# Recognition of a DUF1795 domain by a helical minibinder

Arg47 of the DUF1795 domain-containing protein from Comamonadaceae sits on a strand and offers a partner three things: a backbone for hydrogen bonding, a long aliphatic stem for packing, and a positively charged tip. Here it faces the fourth helix of a 71-residue minibinder. All structures and binding outcomes described are computational estimates, and none has been measured.

Target sequence: MPRFRAALLLAAAALGACSPTFNWREVRVDPAPLRAMLPCKPDHGSRVVAMGPRRVELAVTGCDAGGATFAVLQADLGDPGAVDEALRNWNRATLANLHAPEGRSQPFLPPGATPLPSSVRVSASGQRADGTAVRGEAAYFARGSSVFQAVVYAADPKPEAVQTFFDGLKFE

Starting binder: EESIKEKAEKNGISVEEIIKMASSPNRFERLREKLKGTGITEKQILSAYVYLKAYQFGLITKEEAKEELAQ

In silico complex, binder last:
């Protein structure tokens, strides 16, 4: 009796300790602000980096769930005239870093984003830094002088999770 | 203060190894765990996380990421 009840409690505790693979919540990406849906508790960080001829504060908000990386990267260029070219360059550089052939591109414009020719969502297959295969989607968009990259990368991304992430992007 | 690169190398961890860690899931926690005991601070781990994400997602080159880790 006691060992049987203890076994039941341990089994119930183990089942109750399982978290869902994706636990979607809305997060705020400052200073825009951009609202984004992430499937896990985000990590946040920002540092000044070189971006072409500019030094910008790059902010990263992201997390890993279900074997996938979900992230939003944001930088303020200080010049709204620079954003279209910066997004095009970022898109090209990302594909190069993944050793990906030119990916399939389509227009993508989150609510409240600046309409730009470079506002796109790109599907690509490539390689991670360690040479392992990766598939993913990246969106590029801007508001004011800020540029954004939103990415989902995995070996085998779940289409529903990819759609939830990109459909959840919106400015306030 | 010593750079992330200097502290890592004193403990047998190359900059190349740090860059490769950005390719795996749970990257922030794996960074913290791998760099435990090296003297690399939490603030420096956060910096490494940002630079590696910037490299992984195409904002900066591999060489630029190495330069940032060496500061």
């Amino acid at each position: 009796m006691p060992r049987f009840r203890a076994a039941l409690l341990l089994a119930a505790a183990a089942l109750g300790a399982c978290s869902p693979t994706f636990n979607w919540r809305e997060v705020r990406v400052d200073p825009a602000p951009l609202r984004a849906m992430l499937p896990c508790k985000p990590d946040h960080g920002s540092r000044v980096v070189a971006m072409g001829p500019r030094r910008v504060e790059l902010a990263v908000t992201g997390c890993d769930a279900g074997g996938a990386t979900f992230a939003v990267l944001q930088a303020d260029l200080g010049d709204p005239g620079a954003v279209d070219e910066a997004l095009r360059n970022w898109n090209r550089a990302t594909l190069a870093n993944l050793h990906a052939p030119e990916g399939r591109s389509q227009p993508f414009l989150p609510p409240g984003a600046t309409p730009l020719p470079s506002s796109v969502r790109v599907s690509a297959s490539g390689q991670r830094a360690d040479g392992t295969a990766v598939r993913g989607e990246a969106a590029y968009f801007a508001r004011g002088s800020s540029v954004f990259q939103a990415v989902v990368y995995a070996a085998d991304p779940k289409p529903e999770a990819v759609q939830t992430f990109f459909d959840g992007l919106k400015f306030e | 203060e010593e750079s992330i690169k200097e502290k890592a190398e004193k403990n047998g961890i190359s900059v190349e190894e740090i860059i490769k860690m950005a390719s795996s899931p749970n990257r922030f926690e794996r960074l913290r765990e791998k760099l435990k005991g090296t003297g690399i601070t939490e603030k420096q781990i956060l910096s490494a996380y940002v630079y590696l994400k910037a490299y992984q997602f195409g904002l900066i080159t591999k060489e630029e990421a190495k330069e940032e880790l060496a500061q």

Each variant carries one binder mutation and is compared with the working design, the best sequence up to that point.

## The end of helix 4 and the adjoining loop

Phe57→Met is expected to reduce affinity. In the starting design, the phenyl ring rests against target Leu73, Val151 and Tyr153, while its backbone hydrogen-bonds to target Trp90, Thr94 and Gln149. The variant cannot be placed reliably on the target, so its contacts are unknown. A flexible thioether may be a poor substitute for a broad, rigid ring.

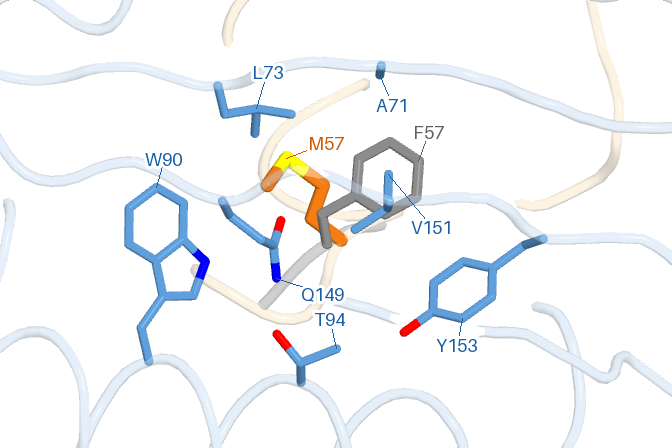
Phe57→Met laid onto the earlier design's pose, with the old side chain gray, the new one orange, and target residues including Leu73, Val151 and Tyr153 blue. Here and below, any dashes link polar atoms that lie close in one sampled model; the text follows the consensus of the predictions, so the two can differ.

For Leu59→Lys, in the loop after the helix, the predicted effect is negative. The leucine meets a hydrophobic patch formed by target Met51, Leu58 and Trp90. No dependable binding mode emerges for lysine, whose charge would plausibly be costly to bury there.

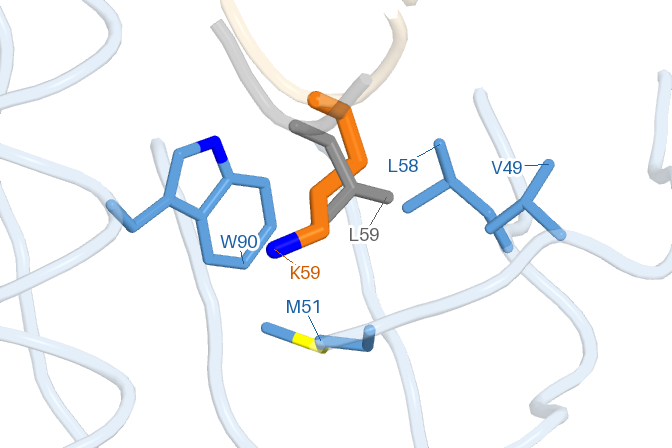
Leu59→Lys beside target Val49, Met51, Leu58 and Trp90.

Gly58→Tyr is predicted to be deleterious. This loop glycine only grazes target Ala93, Thr94 and Asn97, and the tyrosine variant's placement is uncertain. The loop may need glycine's small size or its unusual backbone freedom.

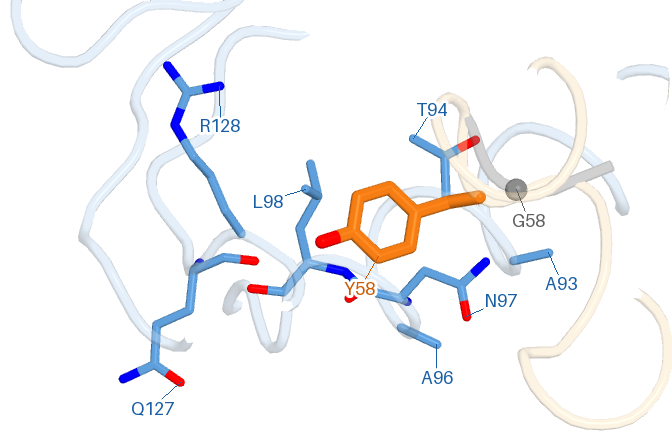
Gly58→Tyr laid onto the earlier design's pose, near target Ala93, Thr94 and Asn97.

## The Arg47 strand and the neighboring hydrophobic patch

Ser47→Asn, on helix 4, is predicted to be neutral. The binder's serine hydrogen-bonds to target Arg47 and lies against it, whereas asparagine makes little contact. Binder Tyr51 gains a hydrogen bond and Glu68 a salt bridge to that arginine, which may compensate. Serine stays.

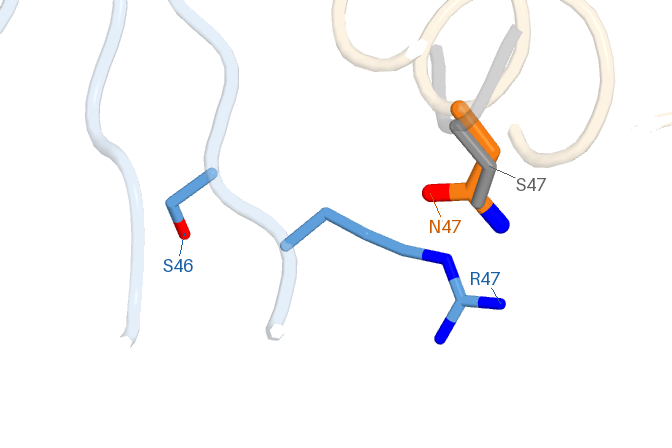
Binder Ser47→Asn opposite target Ser46 and Arg47.

One helical turn along, Val50→Asn is expected to hurt. Valine lies across target Gly45, Ser46 and Arg47. Asparagine yields no trustworthy model of the complex; though similar in size, its polar amide probably suits this close packing less well.

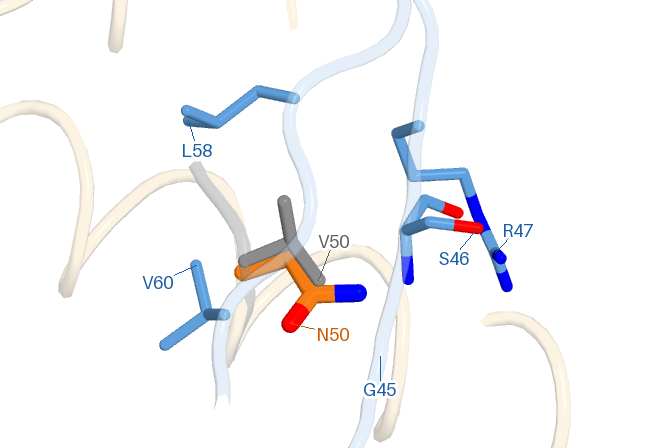
Val50→Asn laid onto the earlier design's pose, with target Gly45, Ser46, Arg47 and Val60.

Leu59→Val is expected to enhance affinity greatly. Valine touches the same target residues as leucine, Met51, Leu58 and Trp90, and elsewhere binder Glu68 gains a salt bridge to target Arg55. The shorter side chain may let the loop and the following helix settle more favorably, although the local contacts alone do not explain so large an effect. This variant becomes the working design.

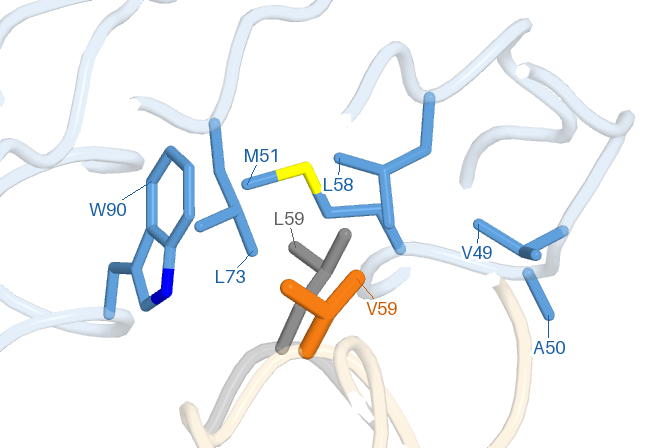
Leu59→Val against target Met51, Leu58 and Trp90.

With Val50→Leu, the predicted effect is strongly negative. Leucine keeps target Gly45 and reaches Val60, but gives up Ser46 and Arg47. Binder Lys43, Leu46 and Ser47 also lose contacts with that strand, although Tyr55 gains packing against target Asn97. The extra bulk appears to shift the helix off its seat.

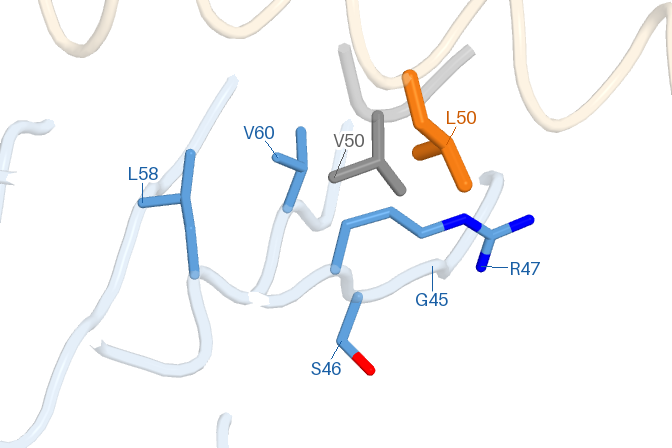
Val50→Leu among target Gly45, Ser46, Arg47, Leu58 and Val60.

Leu46→Arg is expected to leave affinity about the same. Leucine's packing against target Gly45 gives way to a hydrogen bond with the backbone of target His44. The exchange seems roughly even, and the working design keeps leucine.

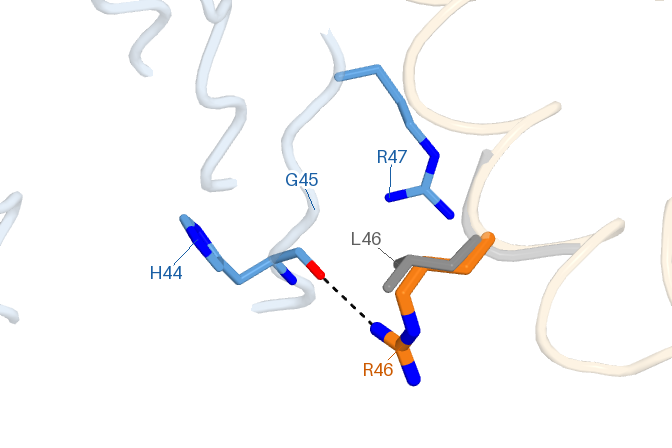
Leu46→Arg alongside target His44, Gly45 and Arg47.

The charge reversal Lys43→Glu is predicted to be beneficial. Both residues make a backbone hydrogen bond to target Arg47, but glutamate adds a salt bridge to it. Replacing a like charge with a complementary one is the likely source of the gain, and Glu43 is carried forward with Val59.

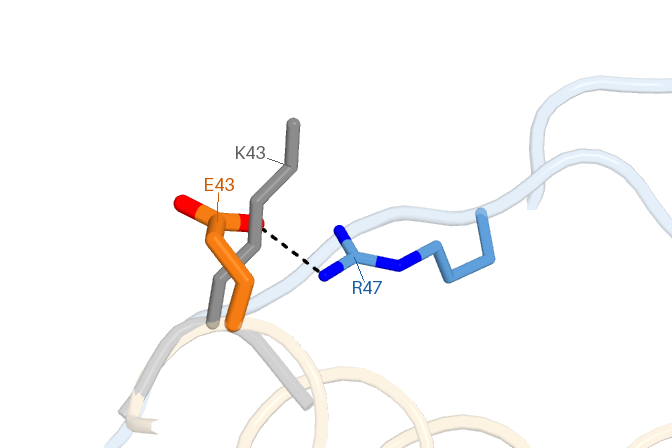
Lys43→Glu next to target Arg47.

Leu46→Val is expected to help. In the current working design, leucine contacts target Gly45 and Arg47. Valine retains only Arg47, and binder Asn26 and Arg27 lose their backbone hydrogen bonds to target Asp64. These losses do not account for an improvement, though a compact side chain may fit more easily beside the strand. Val46 joins the working design.

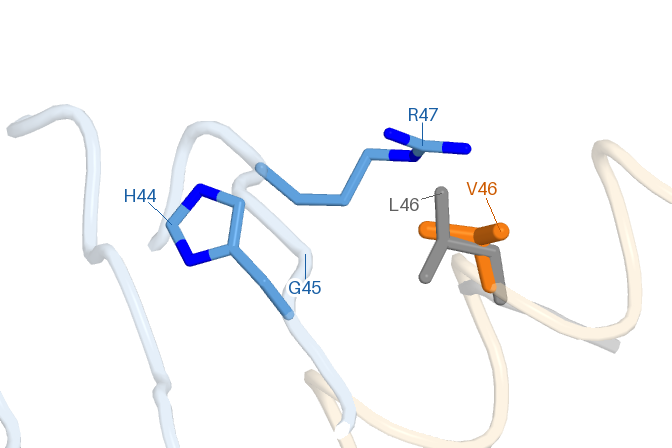
Leu46→Val with target His44, Gly45 and Arg47.

## From the sheet at Val60 to the target helix

The predicted effect of Lys53→His is negligible. Either side chain leans from helix 4 onto target Val60, suggesting that this contact does not depend on lysine's charge. Binder Asn26 regains its backbone hydrogen bond to target Asp64 without evident benefit, and lysine is retained.

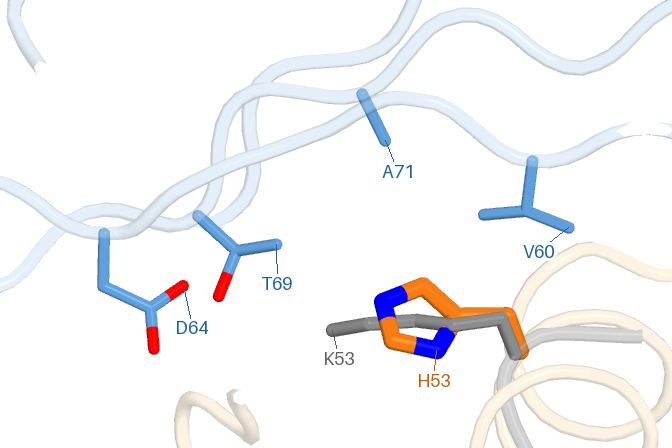
Lys53→His near target Val60, Asp64, Thr69 and Ala71.

Val50→Met is expected to reduce affinity sharply. Methionine preserves valine's contacts with target Gly45, Ser46 and Arg47 and adds Val60, while binder Tyr55 gains packing against target Asn97. However, binder Tyr49 loses target Asp43 and Val60, and binder Pro25 loses target Asp64. As with leucine, a longer side chain here seems to extend its own reach at the expense of other contacts.

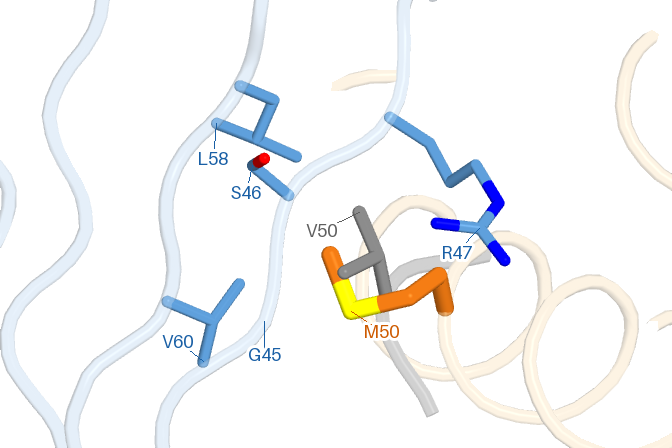
Val50→Met facing target Gly45, Ser46, Arg47 and Val60.

Gly58→Tyr, now in a design carrying Glu43, Val46 and Val59, is predicted to be strongly deleterious. The ring packs against target Ala93, Thr94 and Asn97, which glycine merely brushes. Meanwhile binder Ser23 loses its packing against target Arg128 and its hydrogen bonds to the backbones of Ala129 and Asp130. Making room for the ring may displace the binder or strain its loop, and either would fit the earlier tyrosine result.

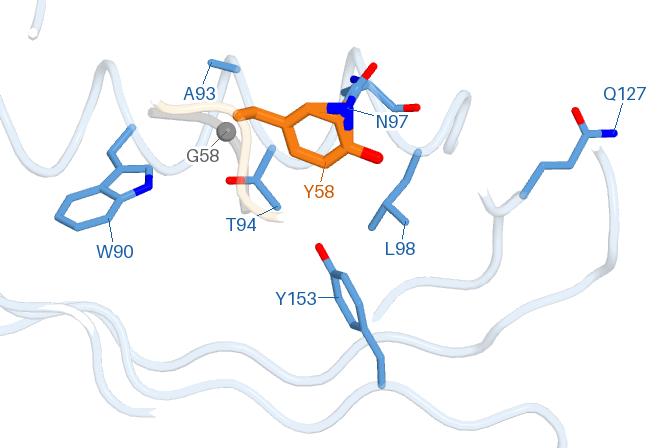
Gly58→Tyr beside target Trp90, Ala93, Thr94 and Asn97.

## The flank at Asp64 and Arg128

Arg27→Leu, on helix 3, is expected to enhance affinity. The arginine forms a salt bridge with target Asp64 in the starting design, but in the working design it only packs there. Leucine scarcely reaches Asp64; binder Asn26 recovers its backbone hydrogen bond to that residue, while Ser23 loses its contacts with target Ala129 and Asp130. The contacts give no clear explanation. Removing a positive charge, which lies near target Arg128 in the starting design, may contribute. Leu27 is kept.

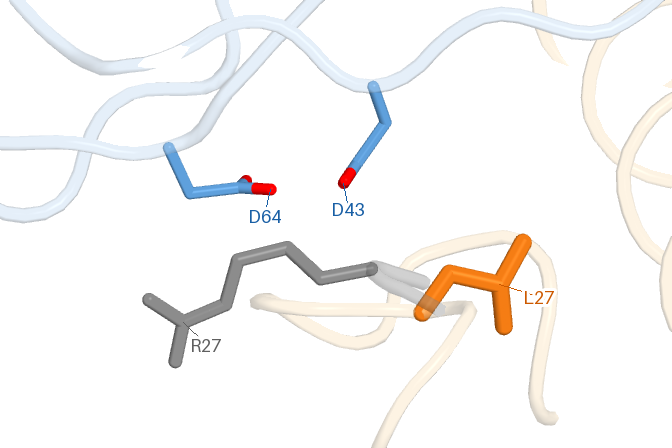
Arg27→Leu near target Asp43 and Asp64.

On helix 2, Ser23→Gly is predicted to be neutral. Serine's packing against target Arg128 is replaced by a backbone hydrogen bond to it. Elsewhere, binder Tyr55 gains packing against target Asn97 and Phe57 loses contact with target Ala71. The changes apparently balance, and serine remains.

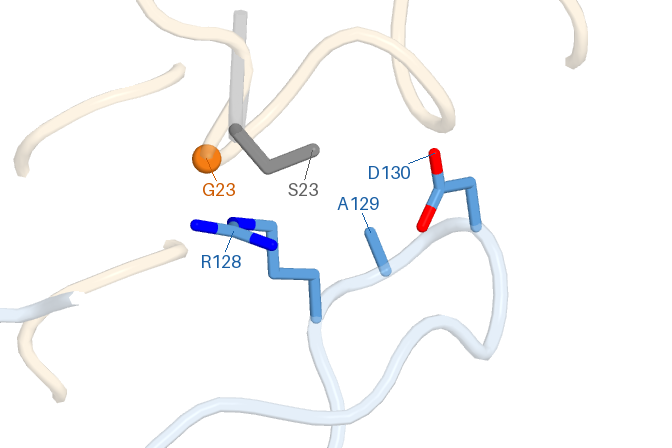
Ser23→Gly at the target loop of Arg128, Ala129 and Asp130.

## The interface as a whole

The best design combines Arg27→Leu, Lys43→Glu, Leu46→Val and Leu59→Val. It is predicted to bind far better than the starting design, and its interface is modelled with confidence.

Final binder: EESIKEKAEKNGISVEEIIKMASSPNLFERLREKLKGTGITEEQIVSAYVYLKAYQFGVITKEEAKEELAQ

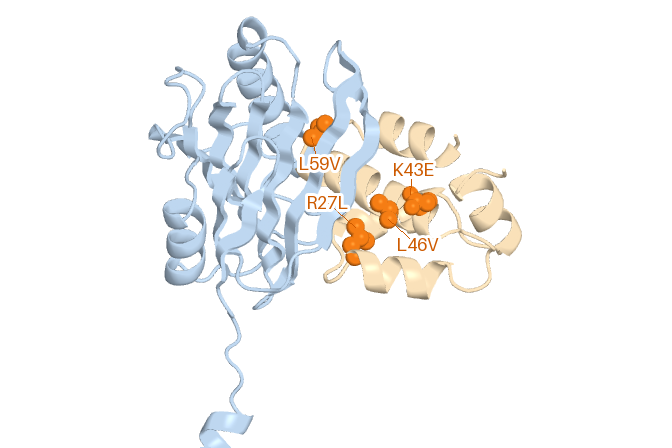
The final complex, with the target pale blue, the binder pale orange, and side chains that differ from the start as orange spheres.

The predictions favor a helix that surrounds target Arg47, with an acidic side chain at binder position 43, compact valines at 46 and 50, a hydrogen bond from Ser47 and packing from Tyr51. At the helix's far end they favor aromatic Phe57 against target Leu73, Val151 and Tyr153, followed by glycine at 58 and a small hydrophobic residue at 59 for the patch around target Trp90. Leucine is preferred to arginine at binder position 27, while positions 23, 47 and 53 each tolerate the one alternative tried.

The binder changes predicted to be worth avoiding are a longer or polar side chain at 50, loss of the ring at 57, a bulky ring at 58 and a positive charge at 59. At positions 50 and 58 especially, the models favor a close fit that preserves the rest of the interface over extra local contact.